Biochemist: Which surface of the target, an acyl-CoA thioesterase from Alphaproteobacteria, does this nanobody cover? Here are the sequences.

Target: MTQVPFIHSRHIKWGDTDAALIAYTVRFFDYCMEAIEDWFREVCETDWYVLNMDRKTGTPFVNVNMDFFAPLTPRHRLNTHVLIEKLGTASLSFCLKGMRSDDVQAFEARFTCCFVNNQKMTPLSIPDDIRQKIEGYIQSGGGV

Starting nanobody: EVQLVESGGGLVQAGGSLRLSCVASGIDNSMNGAAWYRQPPGNERDWVATILLGGVNEADSVKGRFTVSRDNAKNTLYLQMNSLEPEDTATYYCWDMLRDIWGQGTLVTVSS

Structure prediction before any mutation:
Amino acid sequence: MTQVPFIHSRHIKWGDTDAALIAYTVRFFDYCMEAIEDWFREVCETDWYVLNMDRKTGTPFVNVNMDFFAPLTPRHRLNTHVLIEKLGTASLSFCLKGMRSDDVQAFEARFTCCFVNNQKMTPLSIPDDIRQKIEGYIQSGGGV
Amino acid sequence: EVQLVESGGGLVQAGGSLRLSCVASGIDNSMNGAAWYRQPPGNERDWVATILLGGVNEADSVKGRFTVSRDNAKNTLYLQMNSLEPEDTATYYCWDMLRDIWGQGTLVTVSS
């Protein structure tokens, strides 16, 4: 049974840190992308490789906003809560809340992707099978 | 309170040019994914061109004649239409893909 909202959990590695001994800002983007990719796999029963290779479907990200509230260090696990902010005709907007294992919120982010035919880069309505799974996720409490 | 307003339509003779504008108001960030569609008399809305991630793609029927561009500082999408043909007669709509909103349309009539 998939938990709602979906939570992606990872350890913060030494290699993620910079000279200030906290996770380098660019790494937060990676954490969000990992969470979204695993969300597709668990909730939509697909992933970016399958979409691109088998369905000629791309989901390029076209907007990212982040607020940073607290540092991440290797003493932390990061639990990223994946919520759906908006389900459009061709666009999908995520709200990601990064929670430290000590219950401090480290970041909040908004990621928006668009579905496209990946050969022409033209708009594509979200495929019905994927849309239905996203709608079910929102209905179960995965929406903002 | 986000709105898209198209303008620049009108009557033009075949072979002529028009430039359409789509101004976004009430938004606090750029139109990073946007498209032009057109609806000829007869009810189906057809894709014309998309601007997405710095790339522009046009329908085969308009390639080489129409050019999409944008001015992010003004939140404005443009469609430059050259070498117009009577078949280009339609109401032209802009679409903000991110926000999933449409403008009201601007009518283009190309006479022989």

Structural biologist: It covers several strands and their adjoining loops, around target residues Pro60 to Asn63, Lys86 to Ser91, Thr112 to Val116 and Lys120 to Leu124. Numbering runs sequentially along each chain, without an antibody scheme. Every structure and outcome here is computed, and none has been tested at the bench. Each candidate modifies the baseline, meaning the best design so far.

Biochemist: In the nanobody's CDR3, Trp95 rests against the target's Ala90 and Pro123. What does Trp95→Ile do?

Structural biologist: It is expected to hurt badly. The nanobody no longer has a reliable placement, perhaps because isoleucine cannot span the surface that the broad indole ring covers.

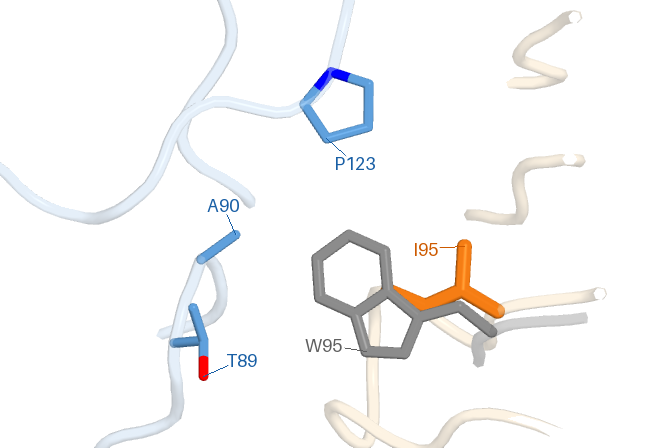
Trp95→Ile near target Thr89, Ala90 and Pro123, with the old side chain gray, the new one orange and target residues blue. The close-ups each come from a single predicted structure, whose polar contacts are dashed; the text counts only contacts that most of the models share.

Biochemist: Arg99, also in CDR3, hydrogen-bonds through its backbone to target Lys86. How about Arg99→Asp?

Structural biologist: Predicted binding is essentially unchanged, so arginine stays. The bond survives the charge reversal, presumably because it needs only the main chain.

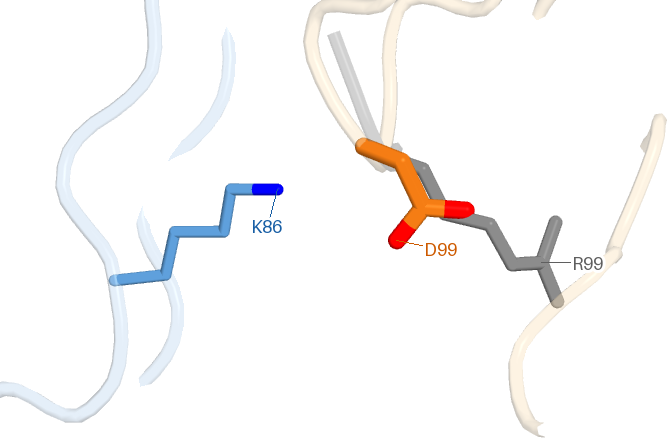
Arg99→Asp beside target Lys86.

Biochemist: Leu52 in CDR2 just grazes the target's Pro60, Val62, Val116 and Met121. What happens with Leu52→Val?

Structural biologist: The calculation disfavors it, and the binding arrangement becomes uncertain. Those light contacts may depend on a reach that valine lacks.

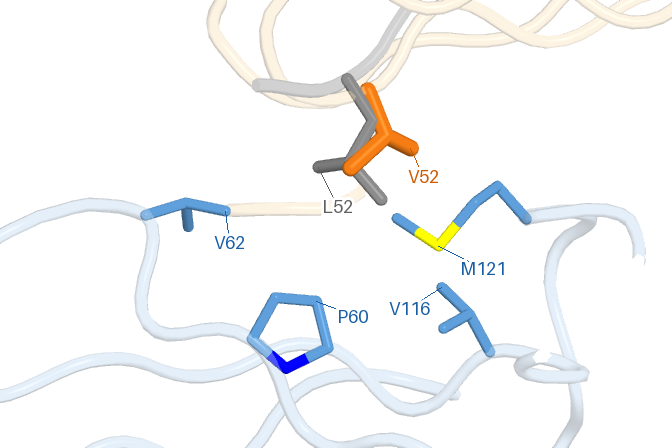
Leu52→Val among target Pro60, Val62, Val116 and Met121.

Biochemist: And Asn57→Asp? That CDR2 asparagine hydrogen-bonds to the backbone of target Lys120.

Structural biologist: It is predicted to be neutral and is not kept. Asp57 lies against Lys120 without the hydrogen bond. Two gains may compensate: nanobody Asp60 forms a salt bridge with Lys120, and Leu52 settles against target Met121.

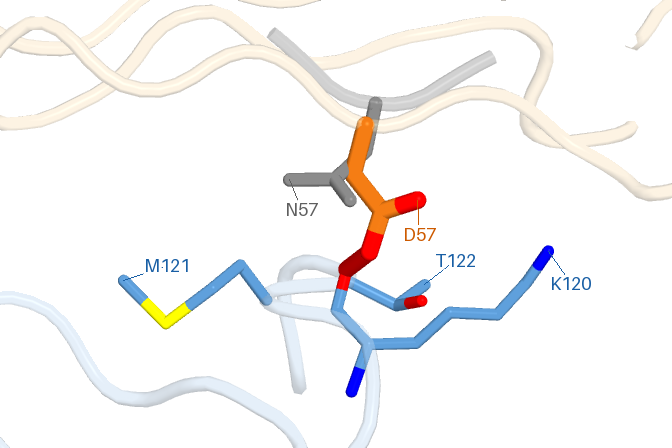
Asn57→Asp with target Lys120, Met121 and Thr122.

Biochemist: Asn29 in CDR1 only brushes target Asn63. What about Asn29→Leu?

Structural biologist: Predicted binding is reduced, and no dependable pose emerges. Leucine may be ill suited to polar surroundings, though so faint a contact explains little.

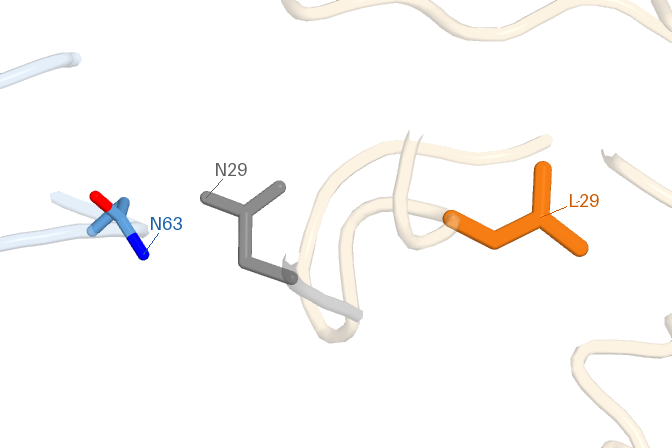
Asn29→Leu near target Asn63, with the variant laid onto the earlier design's pose.

Biochemist: Asp100 in CDR3 sits against target Gly88 and Thr89, hydrogen-bonding to both the backbone and side chain of that threonine. How does Asp100→Asn fare?

Structural biologist: It is predicted to be strongly deleterious, leaving the complex poorly defined. Asparagine is nearly the same size, so this loop probably needs the carboxylate's charge or its paired acceptor oxygens.

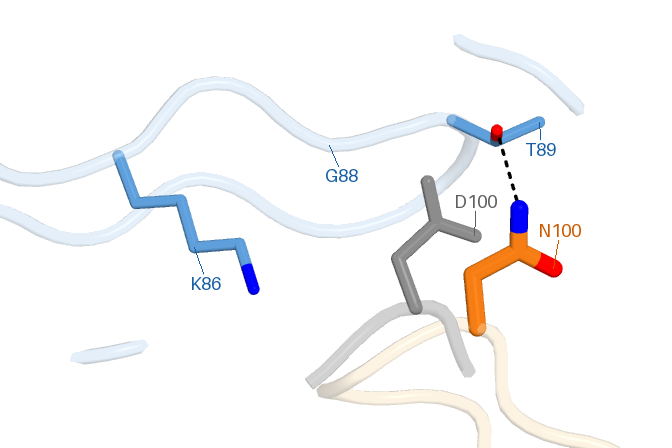
Asp100→Asn beside target Lys86, Gly88 and Thr89.

Biochemist: Leu98 in CDR3 contacts target Val62, and its backbone hydrogen-bonds to target Ser91. What comes of Leu98→Glu?

Structural biologist: Predicted binding is greatly improved, and this becomes the baseline. Glu98 keeps both interactions and also reaches target Thr112. Elsewhere, nanobody Trp47 gains contact with target Pro123, while Leu53 leaves target Pro60 and Asn57 loses its bond to target Lys120. Glutamate may suit this mixed patch by offering methylene groups to the valine and a polar tip to its neighbors.

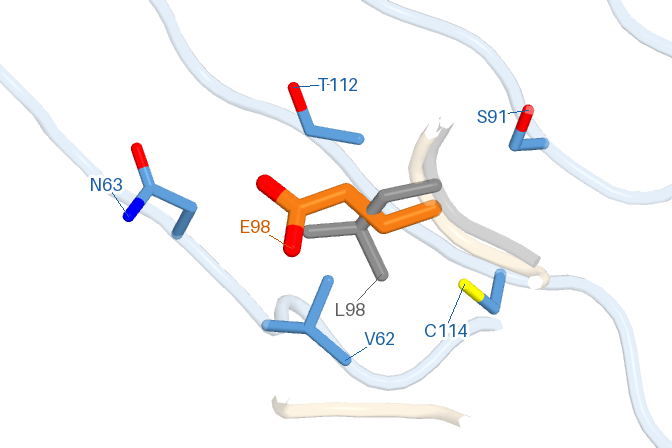
Leu98→Glu with target Val62, Asn63, Ser91, Thr112 and Cys114.

Biochemist: With Glu98 in place, Leu52 lightly touches target Pro60, Val62 and Val116. What does Leu52→Ile do?

Structural biologist: It is expected to make little difference, so leucine remains. Isoleucine keeps those glancing contacts and skims target Met121, suggesting that similar aliphatic bulk serves equally well.

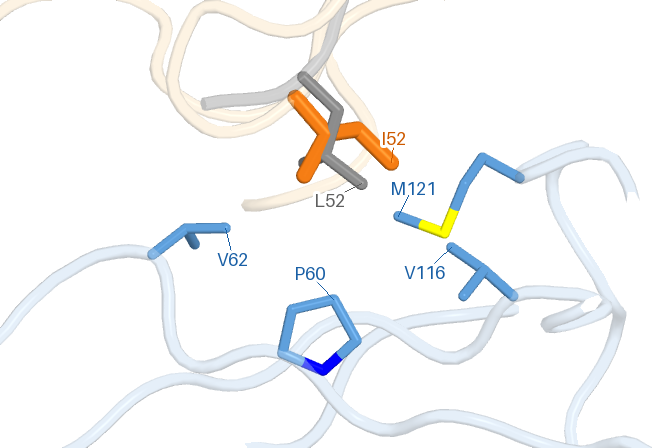
Leu52→Ile among target Pro60, Val62, Val116 and Met121.

Biochemist: Thr50 in CDR2 leans on target Pro123. And Thr50→Ser?

Structural biologist: The calculation has no real preference, and the baseline stands. Serine still meets Pro123, so threonine's methyl group apparently adds little.

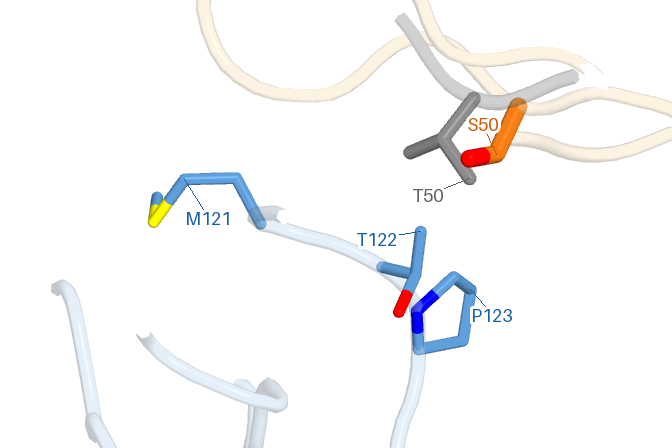
Thr50→Ser near target Met121, Thr122 and Pro123.

Biochemist: Back at Asp100, which touches target Gly88 and bonds to Thr89, what about Asp100→Ile?

Structural biologist: Predicted binding is sharply reduced, with no trustworthy docking arrangement. Isoleucine's side chain cannot hydrogen-bond, and together with the asparagine result this points to a need for the carboxylate.

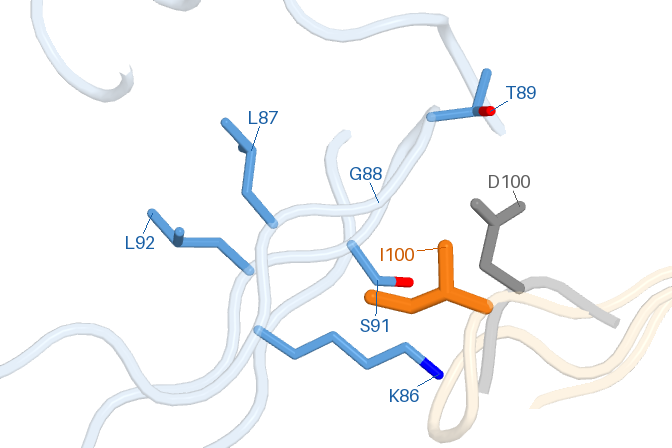
Asp100→Ile with the target stretch including Lys86, Gly88, Thr89 and Ser91.

Biochemist: Glu98 lies against target Val62 and Thr112, with its backbone bonded to Ser91. How does Glu98→Phe compare?

Structural biologist: It is heavily disfavored by the calculation. Phenylalanine touches target Val62, Asn63 and Thr112, but the Ser91 bond disappears, and nanobody Leu53 shifts from target Val62 to Pro60. The rigid ring may push the CDR3 backbone out of position.

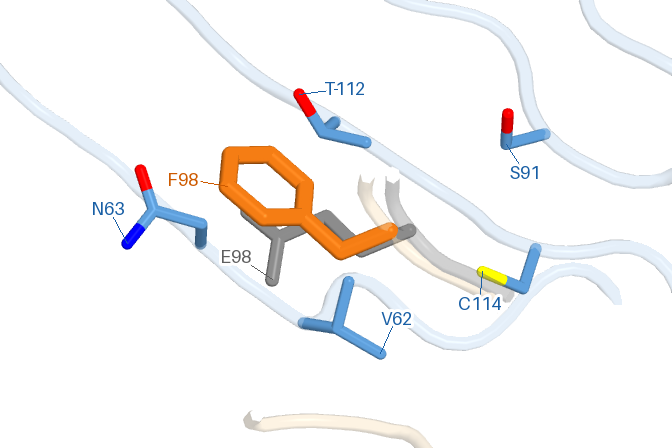
Glu98→Phe with target Val62, Asn63, Ser91, Thr112 and Cys114.

Biochemist: Thr50 still rests on target Pro123. What happens with Thr50→Phe?

Structural biologist: That mutation is expected to help, and it joins Glu98 in the baseline. The ring spreads across target Val116, Met121, Thr122 and Pro123, probably burying nonpolar surface that threonine and serine cannot reach. Nanobody Leu52 also closes onto target Pro60, and Asn57 hydrogen-bonds to the target backbone at Lys120 and Met121.

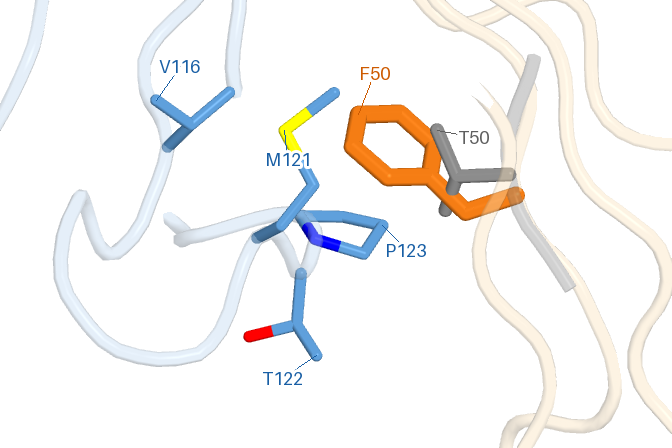
Thr50→Phe beside target Val116, Met121, Thr122 and Pro123.

Biochemist: What about Asn29→Asp, where the asparagine makes only slight contact with target Asn63?

Structural biologist: Predicted binding is about the same, so it is not carried forward. Asp29 does form a hydrogen bond to Asn63, but the cost of drawing a charged group out of water may cancel the gain.

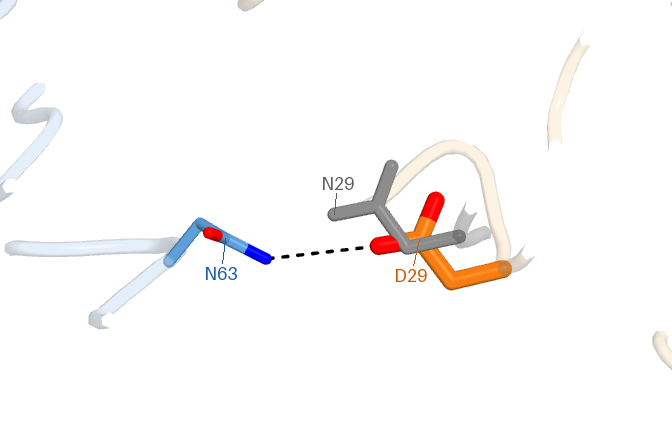
Asn29→Asp beside target Asn63.

Biochemist: Leu53 in CDR2 presses on target Val62. What does Leu53→Pro do?

Structural biologist: It is predicted to be neutral, and leucine stays. Proline keeps the Val62 contact, which may be all this position needs. Nanobody Leu52, Trp95 and Met97 lose packing against target Pro60, Pro123 and Ala90, respectively, and the contacts don't explain why that costs so little.

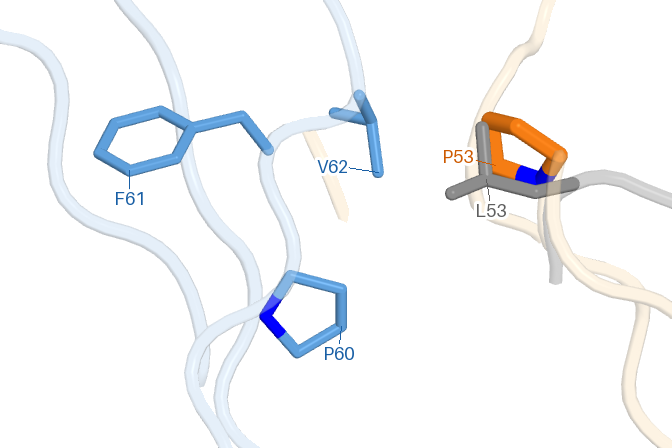
Leu53→Pro near target Pro60, Phe61 and Val62.

Biochemist: In this baseline, Leu52 nestles against target Pro60, Val62 and Cys114. How about Leu52→Tyr?

Structural biologist: It is expected to hurt a great deal. Tyrosine keeps Pro60 and reaches target Met121, but gives up Val62 and Cys114. Its long, flat side chain probably fits poorly where leucine sits.

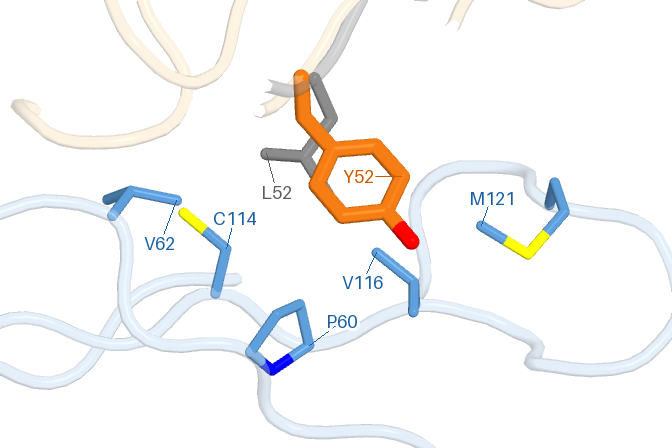
Leu52→Tyr among target Pro60, Val62, Cys114, Val116 and Met121.

Biochemist: Gly33 in CDR1 has no consistent contact with the target. What comes of Gly33→Ala?

Structural biologist: The calculation favors it, so it enters the baseline. Alanine just reaches target Val62 and Cys114, while nanobody Asn32 stops packing against Val62 but still bonds to its backbone. Such light contacts hardly explain the gain; the methyl group may fill a small gap or stiffen the loop.

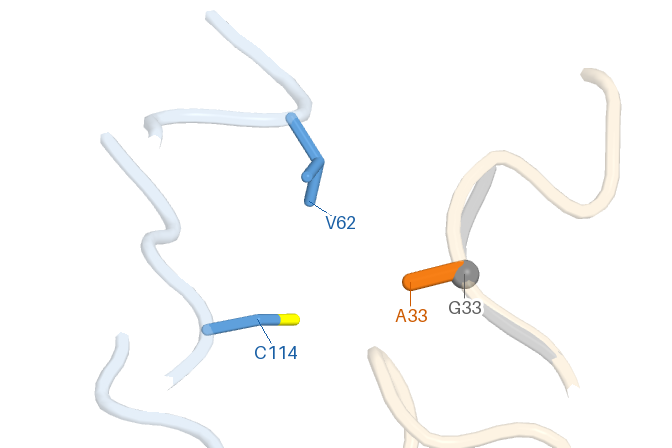
Gly33→Ala near target Val62 and Cys114.

Biochemist: Val56 in CDR2 also lacks a lasting target contact. And Val56→Thr?

Structural biologist: Predicted binding is effectively unchanged, and valine is retained. Threonine finds no regular partner on the target either, which likely explains the indifference.

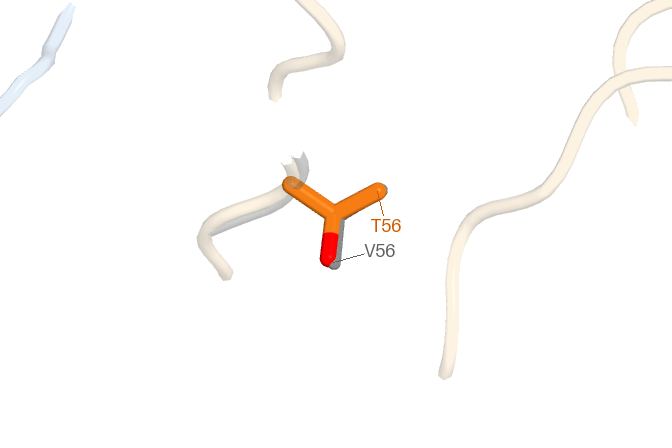
Val56→Thr, with no target residue close enough to draw.

Biochemist: Which design comes out best overall?

Structural biologist: The one carrying Leu98→Glu, Thr50→Phe and Gly33→Ala. Its predicted binding is much improved over the start, and its interface is modelled with confidence.

Final nanobody: EVQLVESGGGLVQAGGSLRLSCVASGIDNSMNAAAWYRQPPGNERDWVAFILLGGVNEADSVKGRFTVSRDNAKNTLYLQMNSLEPEDTATYYCWDMERDIWGQGTLVTVSS

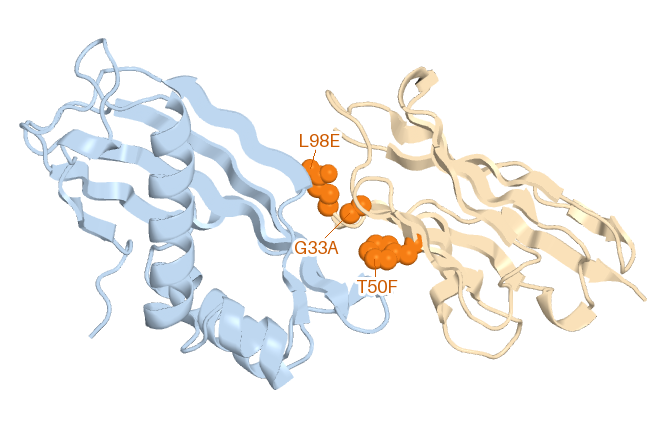
The whole final complex, with the target pale blue, the nanobody pale orange and the side chains that differ from the start as orange spheres.

Biochemist: So what does this target want from a binder?

Structural biologist: The predictions favor a CDR3 held along the target's Lys86 to Ser91 stretch, with backbone hydrogen bonds from nanobody residues 97 to 99, the broad ring of Trp95 over target Ala90 and Pro123, and the carboxylate of Asp100 at target Thr89. At position 98 they prefer glutamate, flexible and polar-tipped, to leucine or phenylalanine.

For the neighboring, largely nonpolar surface, they favor side chains matched to the space: an aromatic ring at nanobody position 50, leucine or isoleucine at 52, and alanine over glycine at 33. Framework Trp47 and CDR3 Met97 add packing, and Asn32 and Asn57 bond to the target backbone, though of these only Asn57 is varied. Positions 53, 56, 57 and 99 tolerate the substitutions tried.

The predictions argue against trading Trp95 for a smaller aliphatic residue, removing the carboxylate at 100, or placing phenylalanine at 98, valine or tyrosine at 52, or leucine at 29.